# Substitutions in a minibinder directed at a DinB family protein

The target was a DinB family protein from Bacteroidota.

Target sequence: MSLIQTSVQRLLTLDLTKLKEEISLFQNEGDLWKVQGEISNSAGNLAIHLAGSLHHFVGAILGKNGYVRERDKEFSDKDIPRTEVLNRIDRAIEVINQVIPAISEEQLEEEFPHKTAGEPLNTGMFLIHLVRHVNYHLGQVNYLRRILK

Starting binder sequence: SEKEFNKANADLHELQDDIMFVLDTLPPELIRKNPEAKEINEKKEDLFKRVRKLAKMAREGEDIEEIKKEYEETKKDFEETAKELVALKKKLAQ

Here is the predicted structure of the unmutated complex.
């Protein structure tokens, strides 16, 4: 397993574990679904969005595991039990641990089949952007928890 | 319809992530010292503001046709700004 695969797997798993901790630390479960001020998304929606997007890109796209993403519901669903939110994060961690080690070095250099406005990205660089994406929303979840406390 | 608002909300969050991934990549010192970098950063901040406004409208169920129109304009402006950033990065690499 290449250094990039080891690094991505470790960082995604670490930050998803931290996300689970943040979700668990909400004293009032209902606060998972609240927004405040100009913040557009609740912590619960951000959490299921991260789980769904990682399962999609890593599990369905790279791993071919048949997962069907319901992107719109990641943002519109409300009042999902905390235990189910945590279970979705756990399933994303499992998928990461199954798929990332199985990627060949040749696959890491191939263009990732997801279009962005910038220059095309190889799979290795796209995985790095997934790490950035998780950490960005983890920070938002941490602040929402502390503000709503 | 509720389905249209849910799709618009998801599209807007994807655009917000794209703005972050593509445009929020310039070092603060470069933004302060380089006029082109400063202009790109100002466009980025405007795009974030526009997305936040539209996301609020979608969450509140207001005026789906305006949301769709403004989304397309914002997405177009994002793509133009992304091209400007690519051009700046090529200039700086010379």
């Amino acid at each position: 397993m290449s250094l990039i695969q080891t690094s991505v797997q470790r960082l995604l798993t670490l930050d998803l574990t931290k996300l689970k901790e943040e979700i668990s630390l909400f004293q009032n479960e209902g606060d998972l679904w609240k927004v405040q001020g100009e913040i557009s998304n609740s912590a619960g929606n951000l959490a299921i969005h991260l789980a769904g997007s990682l399962h999609h890109f890593v599990g369905a796209i790279l791993g071919k595991n048949g997962y069907v993403r319901e992107r719109d519901k990641e943002f519109s669903d409300k009042d999902i039990p905390r235990t189910e939110v945590l279970n979705r994060i756990d399933r994303a961690i499992e998928v990461i641990n199954q798929v990332i080690p199985a990627i060949s070095e040749e696959q890491l250099e191939e263009e990732f089949p997801h279009k962005t406005a910038g220059e095309p990205l190889n799979t290795g660089m796209f995985l790095i952007h997934l790490v950035r994406h998780v950490n960005y929303h983890l920070g938002q979840v941490n602040y929402l928890r502390r503000i709503l406390k | 319809s509720e389905k249209e608002f849910n799709k618009a909300n998801a599209d807007l969050h994807e655009l917000q992530d794209d703005i972050m991934f593509v445009l929020d990549t310039l070092p603060p010192e470069l933004i302060r010292k380089n006029p082109e970098a400063k202009e790109i950063n100002e466009k980025k901040e405007d795009l974030f503001k526009r997305v936040r406004k539209l996301a609020k409208m979608a969450r509140e169920g207001e005026d789906i046709e305006e949301i769709k129109k403004e989304y397309e304009e914002t997405k177009k402006d994002f793509e133009e700004t992304a091209k400007e950033l690519v051009a700046l990065k090529k200039k700086l690499a010379q």

All structures described here, and all gains, losses and neutral effects, were estimated by computation rather than measured.

## Phe21 to Trp

The first mutant replaced Phe21, in helix 1 of the binder, with Trp. The phenyl ring had rested against Leu121 and His129 of the target. Predicted affinity was essentially unchanged, and the starting design remained the current lead. The larger indole kept the contact with His129 and exchanged Leu121 for Arg132, suggesting that this surface accommodated either aromatic ring but did not reward extra bulk.

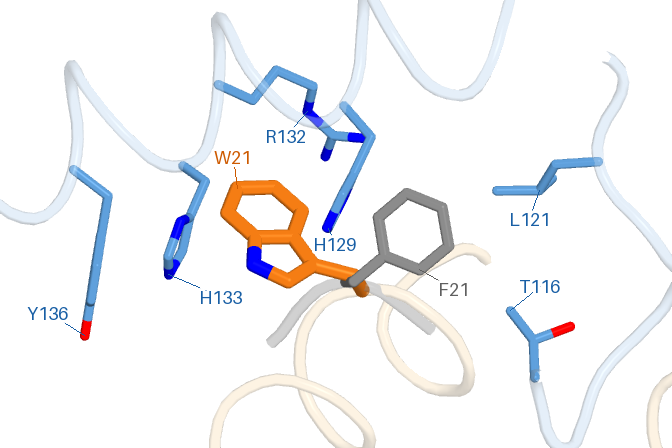
Phe21 to Trp near target Leu121, His129 and Arg132, with the old side chain in gray, the new one in orange and target residues in blue. The close-ups each come from a single predicted structure, whose polar contacts are dashed; the text goes by what most predictions agree on, which may be fewer bonds.

## His13 to Asn

His13, also in helix 1, hydrogen-bonded to the target's Asn41 and lay against Phe75. With Asn in its place, the mutant performed on a par with the current lead in silico and was not retained. The amide preserved both interactions, although the binder's Ala10 lost contact with Phe75. A smaller polar group evidently could do the work of the imidazole.

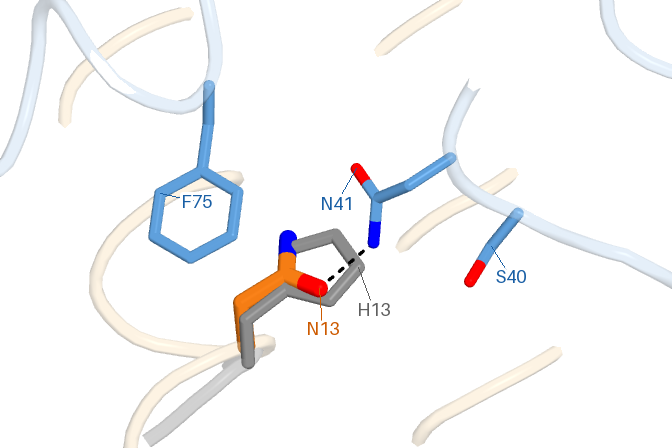
His13 to Asn, shown with target Ser40, Asn41 and Phe75.

## Asp17 to Glu

One turn further along helix 1, Asp17 formed hydrogen bonds to His133 and His137 of the target. Lengthening it to Glu produced a predicted gain, and this mutant became the current lead. Glu17 kept those bonds, added a hydrogen bond to the target's His49 and nestled against His133. The additional methylene probably gave the carboxylate the reach to engage the histidine cluster more fully. Elsewhere, the binder's Arg59 gained a hydrogen bond to the Ser40 side chain.

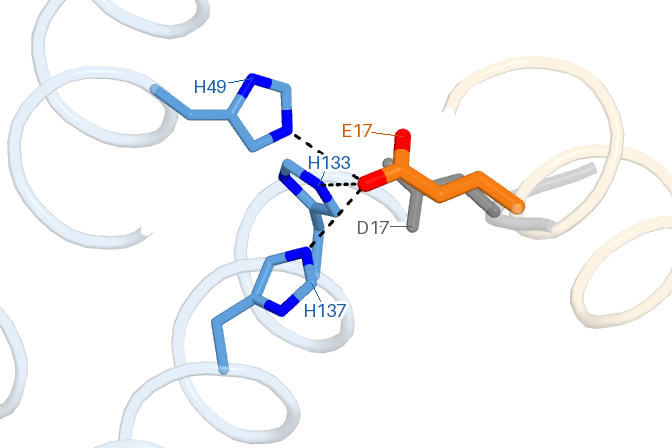
Asp17 to Glu beside target His49, His133 and His137.

## Val86 to Ile

Val86, in helix 4 of the binder, touched Glu119 in a target loop. Its substitution with Ile was neutral by the score and was set aside. Ile86 extended the contact to Gly118, while the binder's Val22 also met Gly118 and Lys7 met Asp72. These added contacts may have been too superficial to matter.

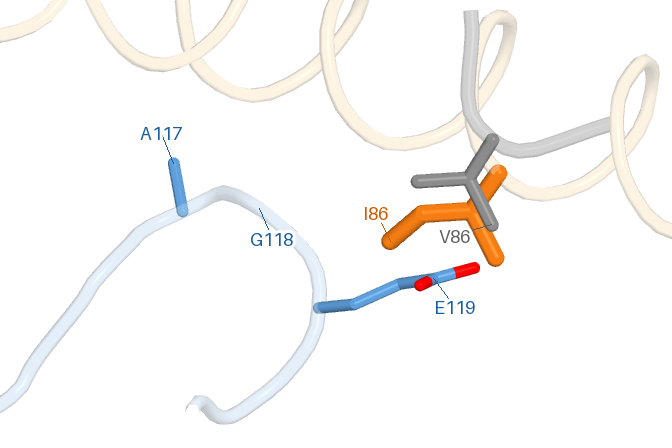
Val86 to Ile next to target Ala117, Gly118 and Glu119.

## Arg59 to Gln

In helix 3, Arg59 leaned against the target's loop residue Ser40 and hydrogen-bonded to it. Changing it to Gln brought neither a predicted gain nor a loss, so the arginine stayed. Gln59 made a hydrogen bond to the backbone of Ser40, which suggested that neither the length nor the charge of arginine was needed there.

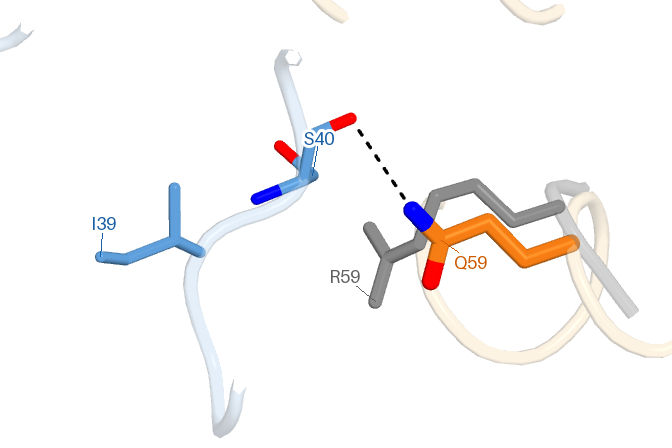
Arg59 to Gln, with target Ile39 and Ser40.

## Asp11 to Tyr and Glu14 to Ala

This mutant combined Asp11 to Tyr with Glu14 to Ala. Both acidic residues projected from helix 1 and formed salt bridges with the target's Arg71. Predicted affinity decreased sharply, and the pair was rejected. Tyr11 found no consistent partner on the target, and Ala14 only grazed Arg71. The likely cause was the removal of the negative charge that had complemented this arginine, although the loss could not be apportioned between the two substitutions.

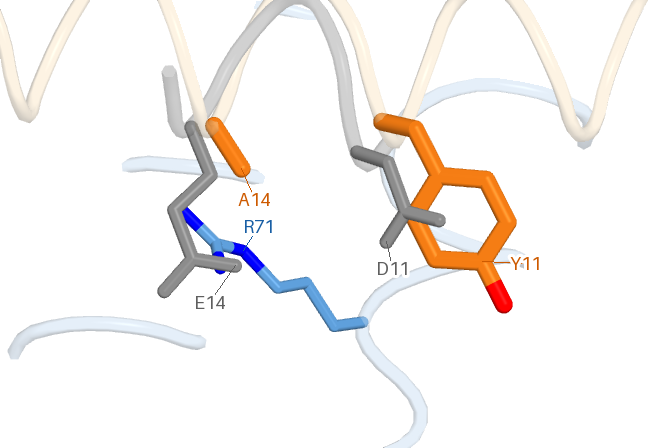
Asp11 to Tyr and Glu14 to Ala, shown with target Arg71.

## His13 to Asn and Arg52 to Lys

His13 to Asn was next paired with Arg52 to Lys in helix 3. In the current lead, His13 hydrogen-bonded to the target's Asn41 and His49 and rested against His49 and Phe75, whereas Arg52 made no lasting contact with the target. The double mutant outperformed the current lead in silico, and both substitutions were carried forward.

Asn13 retained Asn41 and Phe75 but gave up His49, and Lys52 formed a salt bridge with Glu38 in a target loop. The binder's Val22 also came against Ala117, while Ala82 left it and Arg59 lost its hydrogen bond to Ser40. The new ion pair was a plausible source of the gain, given that Asn13 alone had been neutral. That comparison predated Glu17, however, and Lys52 was not tested alone, so neither substitution could be credited individually.

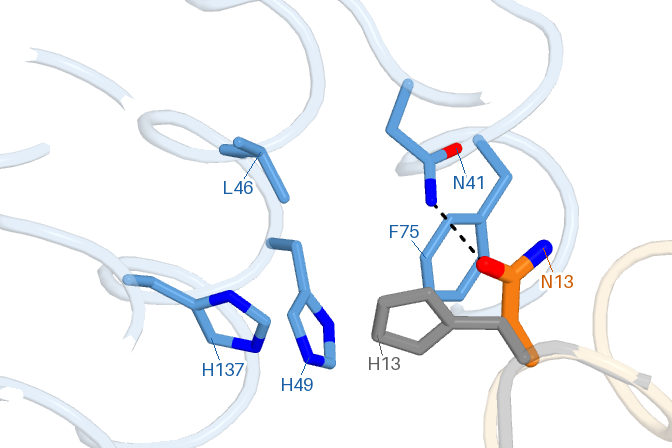
His13 to Asn among target Asn41, His49, Phe75 and His137.

## Lys49 to Arg

The binder's Lys49, in helix 3, had no regular partner on the target. A mutant with Arg at this position was indistinguishable from the current lead by the score and was not kept. Arg49 likewise did not engage the target, so exchanging one positive side chain for another presumably left the interface as it was.

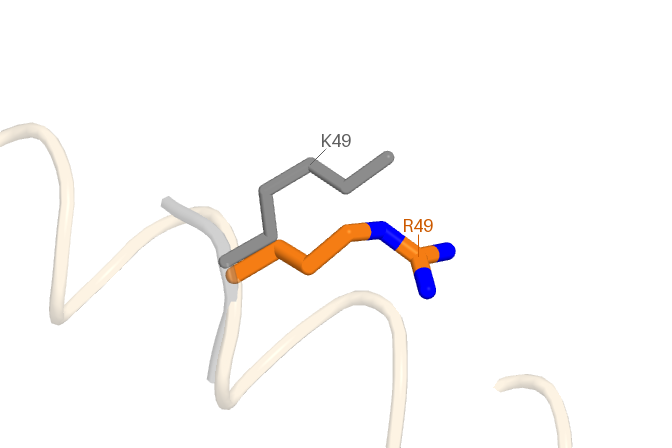
Lys49 to Arg, with no target residue near enough to be drawn.

## Met20 to Leu

Met20, in helix 1, lay against the target's Tyr136 and was replaced with Leu. Predicted affinity increased, making this mutant the current lead. Leu20 contacted the same tyrosine; elsewhere, the binder's Asp18 gained a contact with Ala117 and Val86 lost one with Gly118. These changes did not clearly explain the result. Leucine is branched, less flexible than methionine and well suited to a helix, so it may have offered the aromatic ring a better-ordered hydrophobic surface.

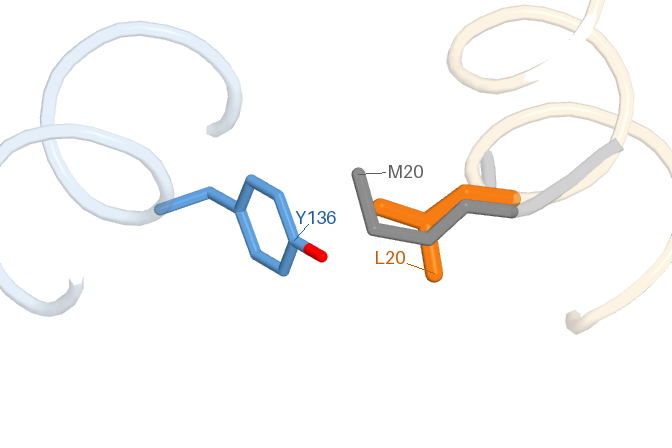
Met20 to Leu alongside target Tyr136.

## Glu14 to Gln

Substituting Gln for Glu14 preserved the size of the helix 1 side chain that formed a salt bridge with the target's Arg71, while removing its charge. The mutant was inferior by the score, and Glu14 was kept. Gln14 made only marginal contact with Arg71. The binder's Lys7 no longer sat close to that similarly charged residue, but any relief of repulsion was evidently insufficient. Since both Gln here and Ala in the earlier pair had largely lost touch with Arg71, the carboxylate appeared to be the important feature.

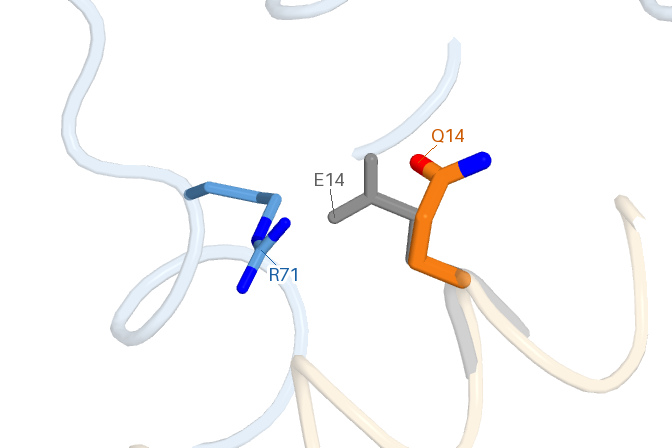
Glu14 to Gln, shown with target Arg71.

## Ala10 to Val and Glu14 to Gln

Ala10 to Val was then combined with Glu14 to Gln. The methyl group of Ala10, in helix 1, sat against Arg71, Asp72 and Phe75 of the target, beside the salt bridge from Glu14 to Arg71. The result was a large predicted loss, and the current lead was unchanged. The binder could not be placed reliably on the target, so no new contacts could be assigned. Because Gln14 alone had cost less, Val10 probably added to the damage, at least in this combination. Its β-branched side chain may have crowded a close-fitting site, and valine is also less favorable in a helix than alanine.

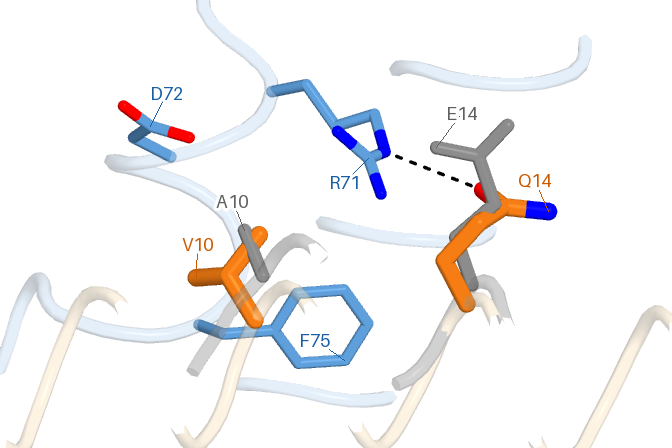
Ala10 to Val and Glu14 to Gln near target Arg71, Asp72 and Phe75.

## Phe78 to Tyr

Phe78, in helix 4, rested on Ala117 of the target. Converting it to Tyr left predicted affinity about level, and the substitution was not adopted. Tyr78 contacted Thr116 instead and hydrogen-bonded to its backbone. The binder's Glu79 and Ala82 met Ala117 and Val86 met Gly118, while Asp18 and Val22 withdrew from Ala117. Contacts with this loop thus seemed to have been redistributed without net benefit.

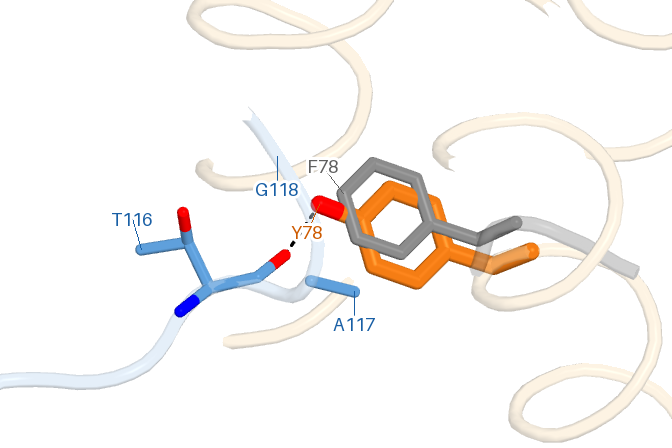
Phe78 to Tyr beside target Thr116, Ala117 and Gly118.

## Arg59 to Gln with Asn13, Leu20 and Lys52 present

Arg59 to Gln was revisited in the current lead, where this helix 3 arginine touched the target's Ser40 without hydrogen-bonding to it. The mutant matched the current lead in silico and was not taken forward. Gln59 had no persistent contact with the target this time, implying that the interaction with Ser40 contributed little.

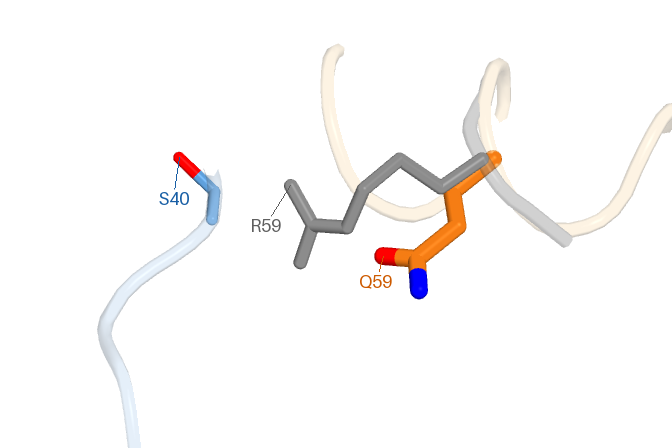
Arg59 to Gln, shown with target Ser40.

## Phe21 to Glu

By this stage, the binder's Phe21 lay against a helical patch of the target formed by His129, Arg132, His133 and Tyr136. With Glu in its place, the mutant underperformed by a wide margin in silico and was discarded. Glu21 merely brushed His129 and formed no salt bridge with Arg132. The binder's Ala10 also lost Phe75, and Asp18 lost Ala117. Together with the tolerance of Trp, this suggested that the patch needed a broad nonpolar face that a carboxylate could not supply.

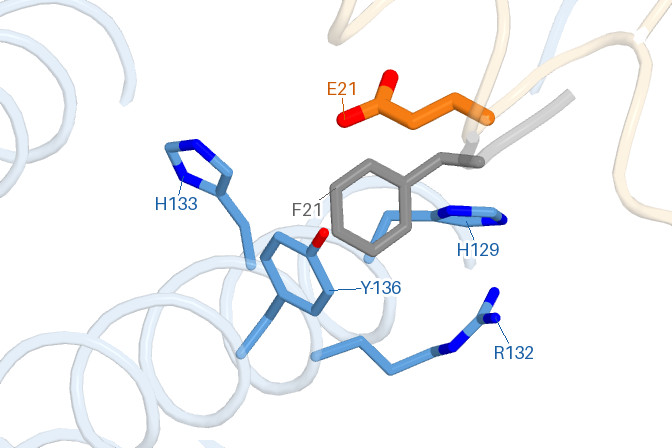
Phe21 to Glu facing target His129, Arg132, His133 and Tyr136.

## Arg59 to Glu

Arg59 to Glu reversed the charge of the helix 3 residue that touched the target's Ser40. No appreciable predicted gain or loss followed, and the arginine was retained. Glu59 did not maintain contact with the target. As positive, neutral and negative side chains had fared alike, this position appeared to be peripheral to the interface.

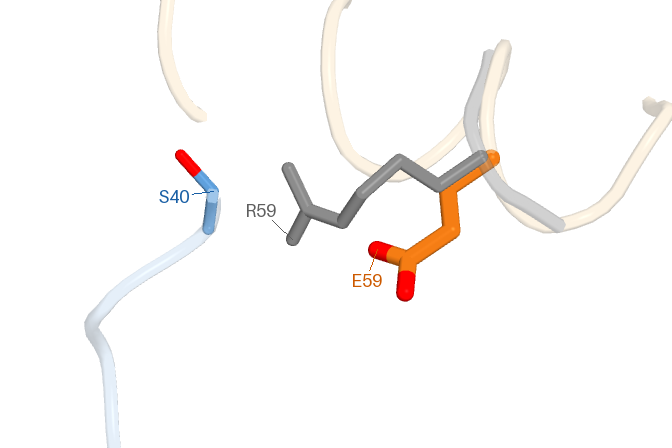
Arg59 to Glu, shown with target Ser40.

## The resulting design and the preferences of the target

The best design carried His13 to Asn, Asp17 to Glu, Met20 to Leu and Arg52 to Lys. It was far superior to the starting design by the score, and its interface was predicted with confidence.

Final binder sequence: SEKEFNKANADLNELQEDILFVLDTLPPELIRKNPEAKEINEKKEDLFKRVKKLAKMAREGEDIEEIKKEYEETKKDFEETAKELVALKKKLAQ

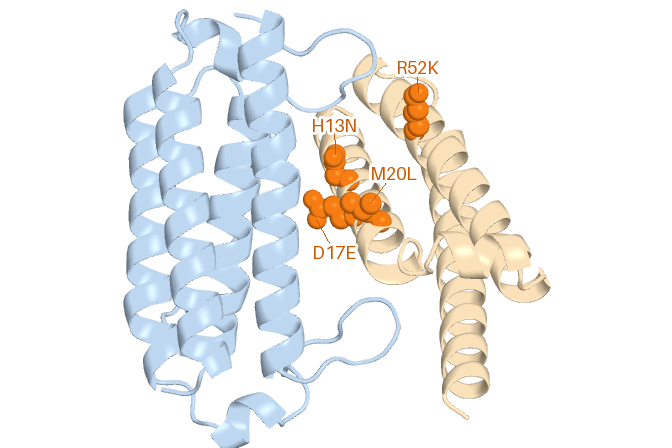
The whole final complex, with the target in pale blue, the binder in pale orange and side chains that differ from the start as orange spheres.

The predictions favored an interface carried mainly by helix 1 of the binder. They called for a carboxylate at position 14 to pair with the target's Arg71, accompanied by Asp11, whose separate contribution was not established. At position 17 they preferred Glu to Asp, apparently because it reached the target's His49 as well as His133 and His137. Next to this acidic stretch they favored hydrophobic side chains: Leu over Met at position 20 against Tyr136, and an aromatic ring at position 21 against the patch around His129. Position 10, close to Arg71, Asp72 and Phe75, appeared best left small. Asn13, facing Asn41 and Phe75, and Lys52, facing Glu38, were favored as a pair.

The substitutions tried at binder positions 49, 59, 78 and 86 offered no computed advantage, even when they added contacts. The changes to avoid, according to the predictions, were removing the negative charge opposite Arg71, replacing the aromatic ring at position 21 with an acid and, probably, adding branched bulk at position 10.